A minibinder against a Burkholderia PqqD family protein

An arginine on one of the target's strands stood out at this site, with aromatic, aliphatic and acidic side chains of the binder gathered around it. The target was a PqqD family protein from Burkholderia, possibly a single domain of it, and the binder was a helical chain of 83 residues. Every structure and outcome here was predicted, with no binding measurements behind them.

Target sequence: MKVKPIDNGLSCIIFNRDARTLHQLNTAAWFILEICNQRSPDEIEKLVHDTGLTLQAHEILDCLCALKKIGAISIAP

Starting binder: SLSREEEVEEIVEVLARYFEEKNRELAEEGGGGENELVKRYMSVEEYKKIIRLLLEDEEWYELFKELAREVAEEIRRERRASQ

The binder's three helices covered the target's strands around that arginine, Arg20, while a binder loop reached toward the target's helices. Each variant was made from the running best and compared with it. Below, substituted residues are the binder's, and the residues they touch are the target's.

The first variant, L37Y, replaced a loop leucine that packed against Asn26 and Cys63 and shared a backbone hydrogen bond with Asn26. It ranked about level with the start and was not kept. Tyrosine lay against Glu59 and Cys63 and retained the backbone bond, which needs no particular side chain.

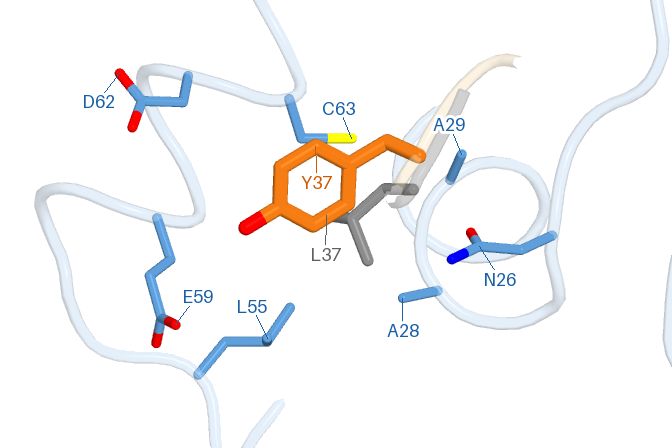
L37Y beside target Asn26, Glu59 and Cys63, with the old side chain gray, the new one orange and target residues blue. Each close-up shows one of several predicted models, with close polar atoms joined by dashes; the text goes by what most predictions agree on, which may be fewer bonds.

L67I altered a leucine of the third helix that rested on Phe15 and Arg20. Predicted affinity was essentially unchanged. Isoleucine held on to Phe15 and exchanged Arg20 for Arg17, apparently an even trade.

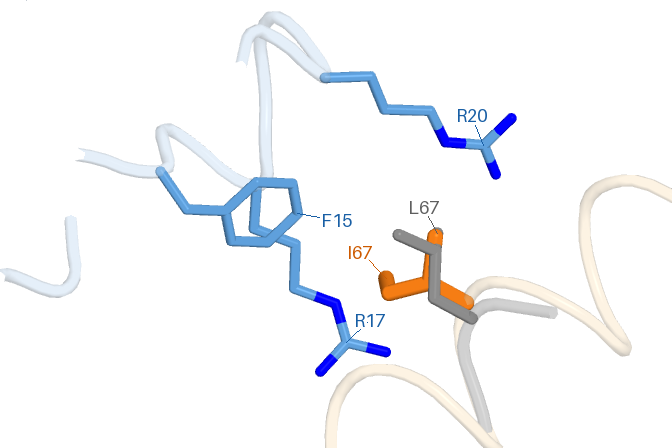
L67I with target Phe15, Arg17 and Arg20.

R40Y removed a loop arginine whose positive charge sat close to that of Lys69. The prediction was a draw. Tyrosine packed on Ala66 and Lys69, but binder Lys39 lost its backbone bond to Gln24, which may have offset any relief from repulsion.

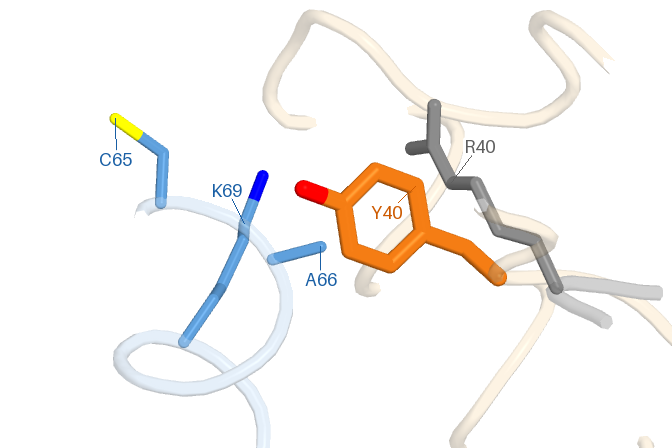
R40Y with target Cys65, Ala66 and Lys69.

In the second helix, L54I changed a leucine lying against Lys4, Ile13 and Leu22. The ranking hardly moved. Isoleucine reached only Lys4, while binder Leu53 settled against Ile6 and binder Gly30 bonded to Lys69, perhaps compensating.

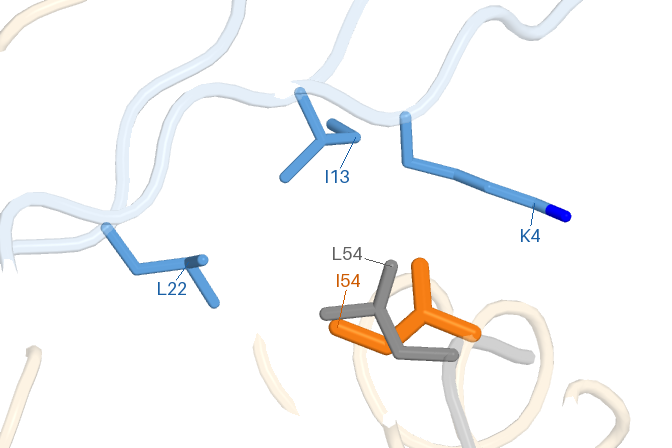
L54I with target Lys4, Ile13 and Leu22.

I51V shortened an isoleucine in the same helix that only grazed Leu22. It came out even in the prediction. Valine grazed Leu22 too, suggesting that this position contributed little directly.

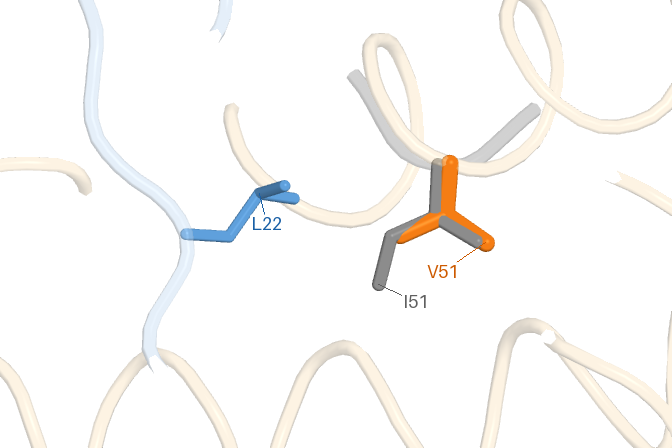
I51V beside target Leu22.

L54Y/E70K changed both the leucine on Lys4, Ile13 and Leu22 and a third-helix glutamate salt-bridged to Arg20. Predicted affinity was far lower, and the variant was dropped. The complex could not be modelled reliably, so the new contacts were unknown. Tyrosine may have crowded the strands, or lysine may have repelled Arg20, but neither substitution was tested alone.

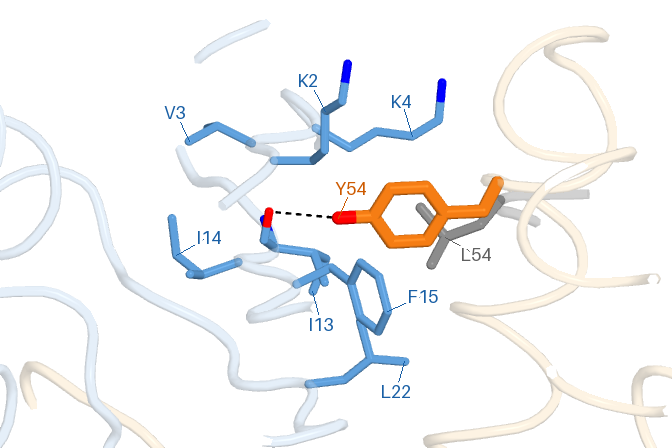
L54Y with target residues including Lys4, Ile13, Phe15 and Leu22.

F19Y/L54M paired another change at that leucine with one at a first-helix phenylalanine, which contacted Phe15, Arg20, Thr21 and Leu22. This variant came out behind in the prediction. Methionine kept the leucine's partners, while tyrosine hydrogen-bonded to the Arg20 backbone and left Phe15. The lost aromatic packing or methionine's greater flexibility could have been costly, though the pairing left the cause open.

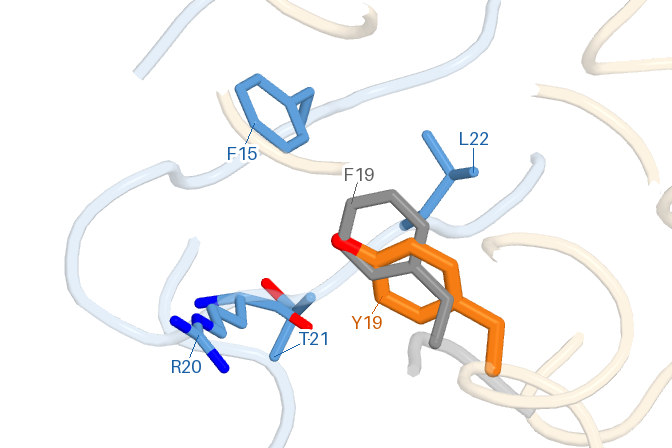
F19Y with target Phe15, Arg20, Thr21 and Leu22.

I50V trimmed a second-helix isoleucine that sat on Ile13. It ranked much as the running best did. Valine still reached Ile13, so the extra carbon seemed dispensable.

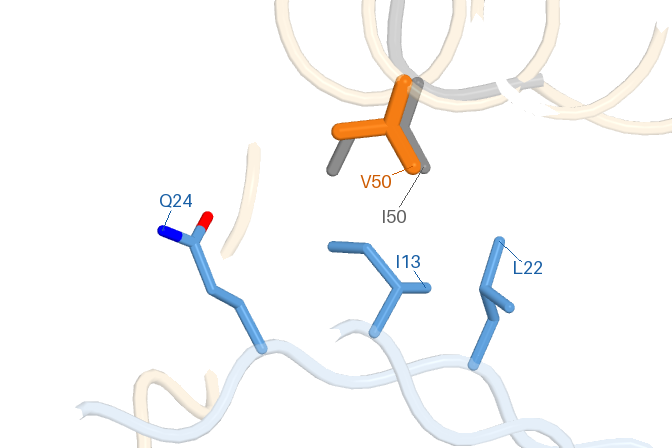
I50V with target Ile13, Leu22 and Gln24.

E70Q neutralized the glutamate that formed a salt bridge with Arg20. Predicted affinity held steady. Glutamine hydrogen-bonded to the same arginine, and a neutral partner may have sufficed because binder Glu74 still supplied a countercharge.

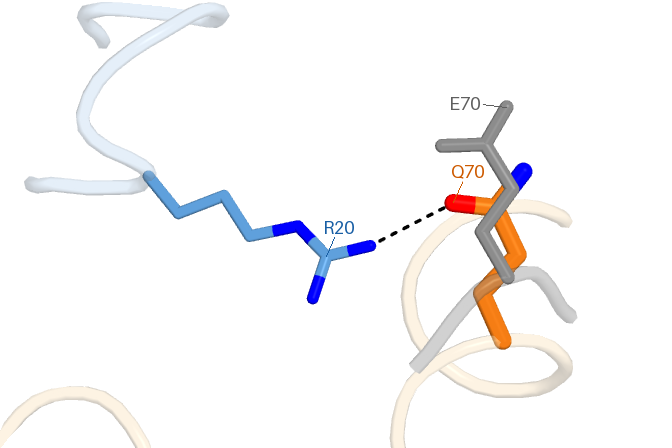
E70Q beside target Arg20.

L63F put a ring in place of a third-helix leucine that touched Lys2 and Phe15. Neither design came out ahead in the prediction. Phenylalanine kept those partners and added Arg17, but binder Phe64 lost Leu22, so the packing seemed mostly redistributed.

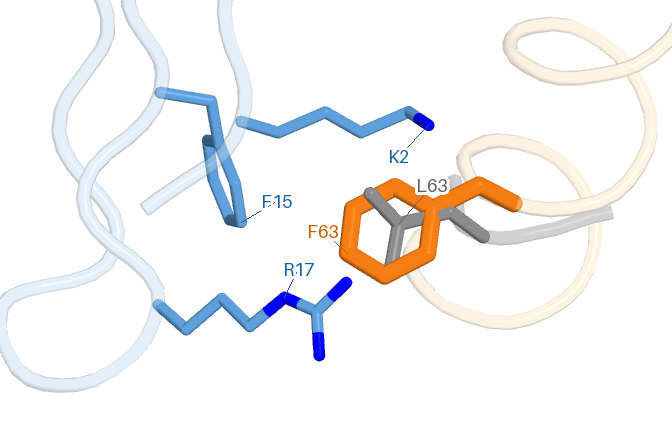
L63F with target Lys2, Phe15 and Arg17.

F19Y/F64Q changed the phenylalanine on Phe15, Arg20, Thr21 and Leu22 together with the third-helix phenylalanine on Phe15 and Leu22. The variant ranked about the same as the running best. Tyrosine had no persistent contact and glutamine only brushed Phe15, while the binder's loop gained some packing. These contacts did not explain why so much loss was tolerated, but the result showed that F19Y did not always lower the ranking.

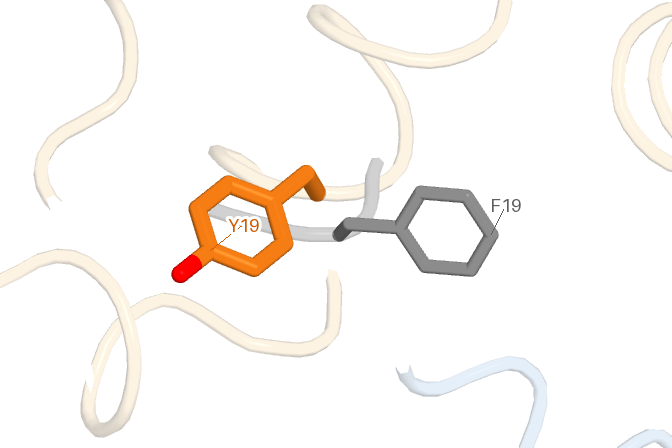
F19Y, with the old binder laid onto the new pose and no target residue near enough to draw.

K22R replaced a first-helix lysine that lay along Arg20 and hydrogen-bonded to the Ala19 backbone. Predicted affinity stayed about where it was. Arginine bonded to the backbones of both Ala19 and Arg20, probably doing much the same job.

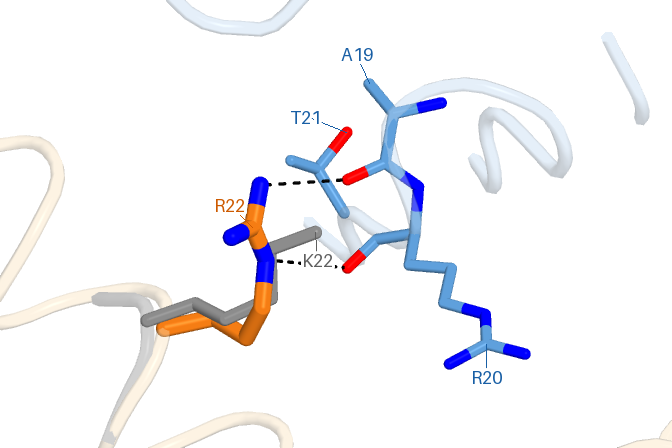
K22R with target Ala19, Arg20 and Thr21.

L53A cut back a second-helix leucine that made only glancing contact with Ile6. The ranking showed no real change. Alanine had no lasting contact with the target, consistent with a position at the rim of the interface.

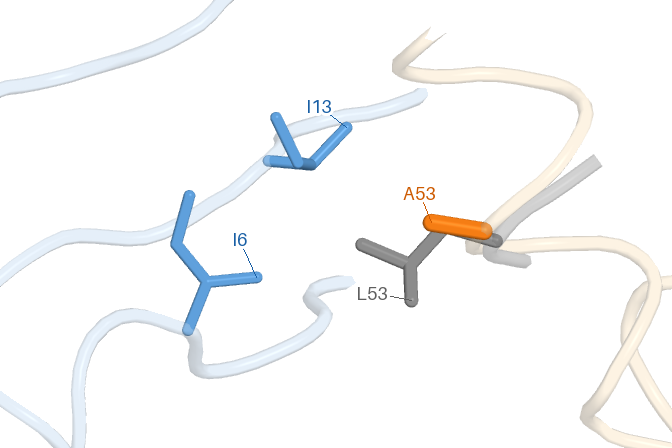
L53A with target Ile6 and Ile13.

L37G/R40M changed two loop residues, the leucine on Asn26 and Cys63 and the arginine near Lys69. Predicted affinity was higher, and this variant became the running best, the first to displace the starting design. Glycine preserved the backbone bond to Asn26, and methionine packed on Lys69 and Ile70. Binder Val38 also reached Ile70, and binder Lys39 gained a backbone hydrogen bond to His23, although binder Glu36 came near the like-charged target Glu59. Glycine may have let the loop settle while methionine replaced repulsion with nonpolar contact. Neither could be credited alone, and removing that charge with R40Y had not been enough.

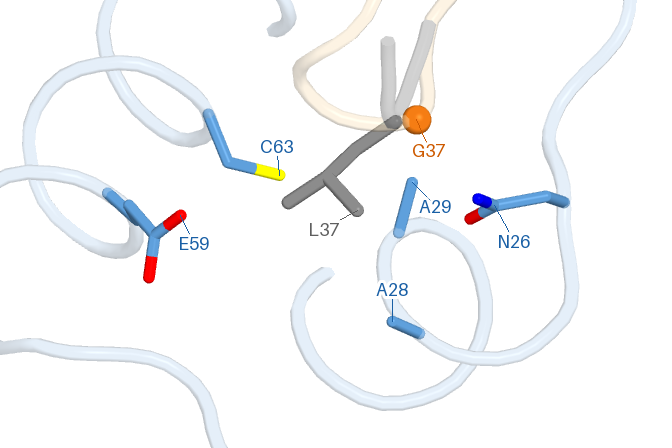
L37G with target residues including Asn26, Glu59 and Cys63.

On that new background, G33E added a charge at a loop glycine that had no regular contact with the target. The two designs tied in the prediction. Glutamate also stayed clear of the target, which probably explained the lack of effect.

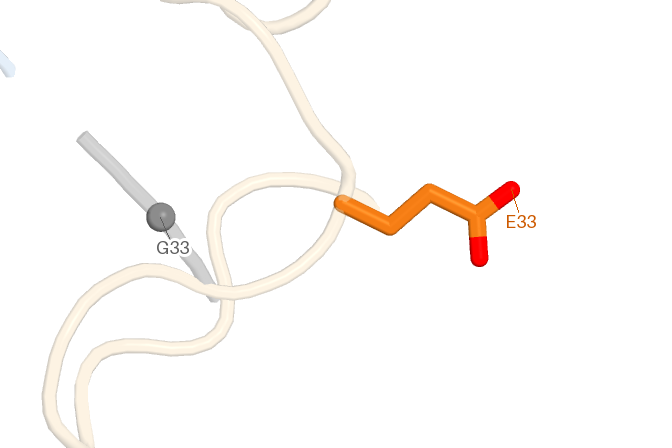
G33E, with the old binder laid onto the new pose and no target residue close enough to show.

L53Y/L67I altered the leucine at the edge of Ile6 and the leucine on Phe15 and Arg20. It ranked no higher or lower to speak of and was set aside. Tyrosine packed on Lys4 and Ile6, isoleucine again swapped Arg20 for Arg17, and binder Glu66 and Glu70 formed salt bridges with Arg17. These additions may have been too exposed to water to matter.

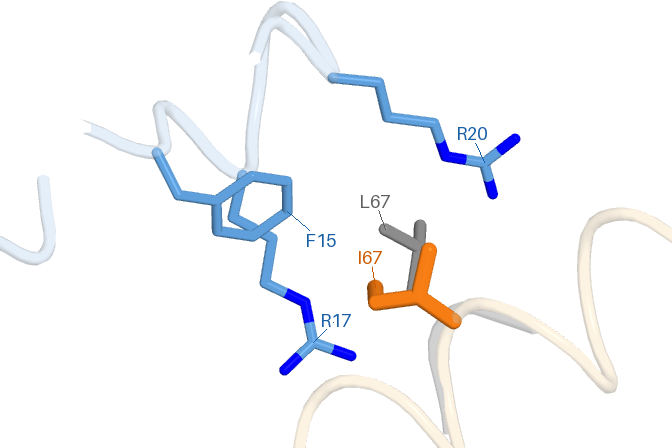
L67I with target Phe15, Arg17 and Arg20.

L54N/F64L replaced the leucine over Lys4, Ile13 and Leu22 and the phenylalanine beside Phe15 and Leu22. The variant ranked lower and was discarded. Asparagine touched only Lys4, the new leucine touched only Phe15, and binder Asp57 lost its salt bridge to Lys4. A polar amide over a nonpolar patch was a plausible cause, since isoleucine had given up the same contacts without penalty, but F64L may have shared the responsibility.

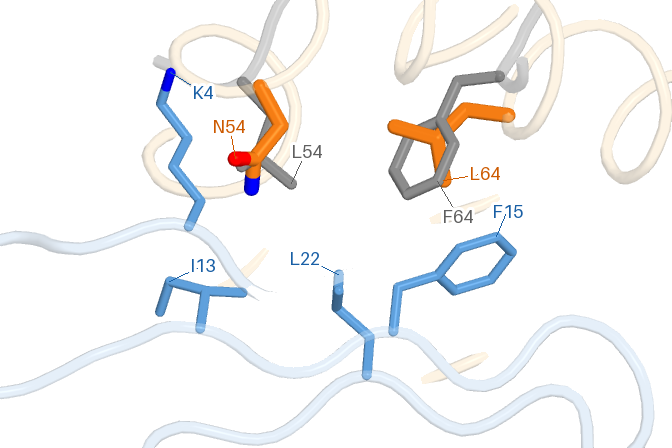
L54N/F64L with target Lys4, Ile13, Phe15 and Leu22.

Y18E exchanged a first-helix tyrosine that rested on Arg20 for an acid. It came out ahead in the prediction and became the running best. Glutamate still packed against Arg20 and added a salt bridge, so charge pairing was the likely gain. Elsewhere, binder Asn23 met Thr21 and the Leu22 backbone, and binder Leu26 bonded to Lys69, while binder Lys22 and Tyr47 lost their hydrogen bonds to the target backbone. That rearrangement may also have contributed.

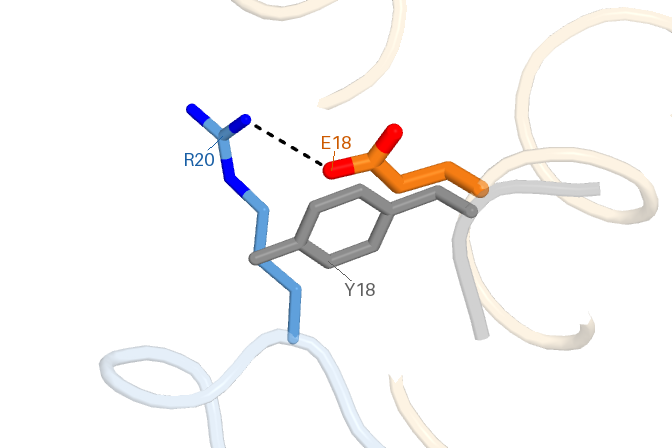
Y18E beside target Arg20.

The best design overall carried Y18E/L37G/R40M. Its predicted affinity was far higher than that of the start, and its interface was modelled with confidence.

Final binder: SLSREEEVEEIVEVLAREFEEKNRELAEEGGGGENEGVKMYMSVEEYKKIIRLLLEDEEWYELFKELAREVAEEIRRERRASQ

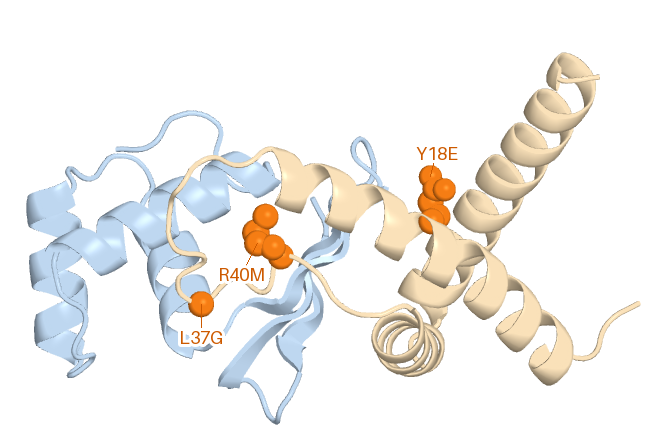
The final complex, with the target pale blue, the binder pale orange and the side chains that differ from the start as orange spheres.

The predictions favored a binder that met the target's basic residues with acids and covered its strands with nonpolar side chains. Glutamate at binder position 18 was the only single substitution to raise the ranking, and it joined binder Glu74 on target Arg20. Binder Asp57 and Glu59 paired with target Lys4 and Lys2, and binder Glu70, which tolerated glutamine, ended on target Arg17. Binder Phe19, Trp60, Leu63, Phe64 and Leu67 surrounded target Phe15, with some latitude at 19, 63, 64 and 67, while Trp60 went untested. Position 54 did best with leucine or isoleucine.

In the binder's loop, the predictions favored glycine at 37 together with methionine at 40, with Val38 against the target's helical surface and backbone bonds to target Gln24 and Asn26. They argued for caution with tyrosine, methionine or asparagine at 54 and lysine at 70, though each appeared only in a double substitution. Changes at the binder's peripheral positions 33, 51 and 53 brought no predicted benefit.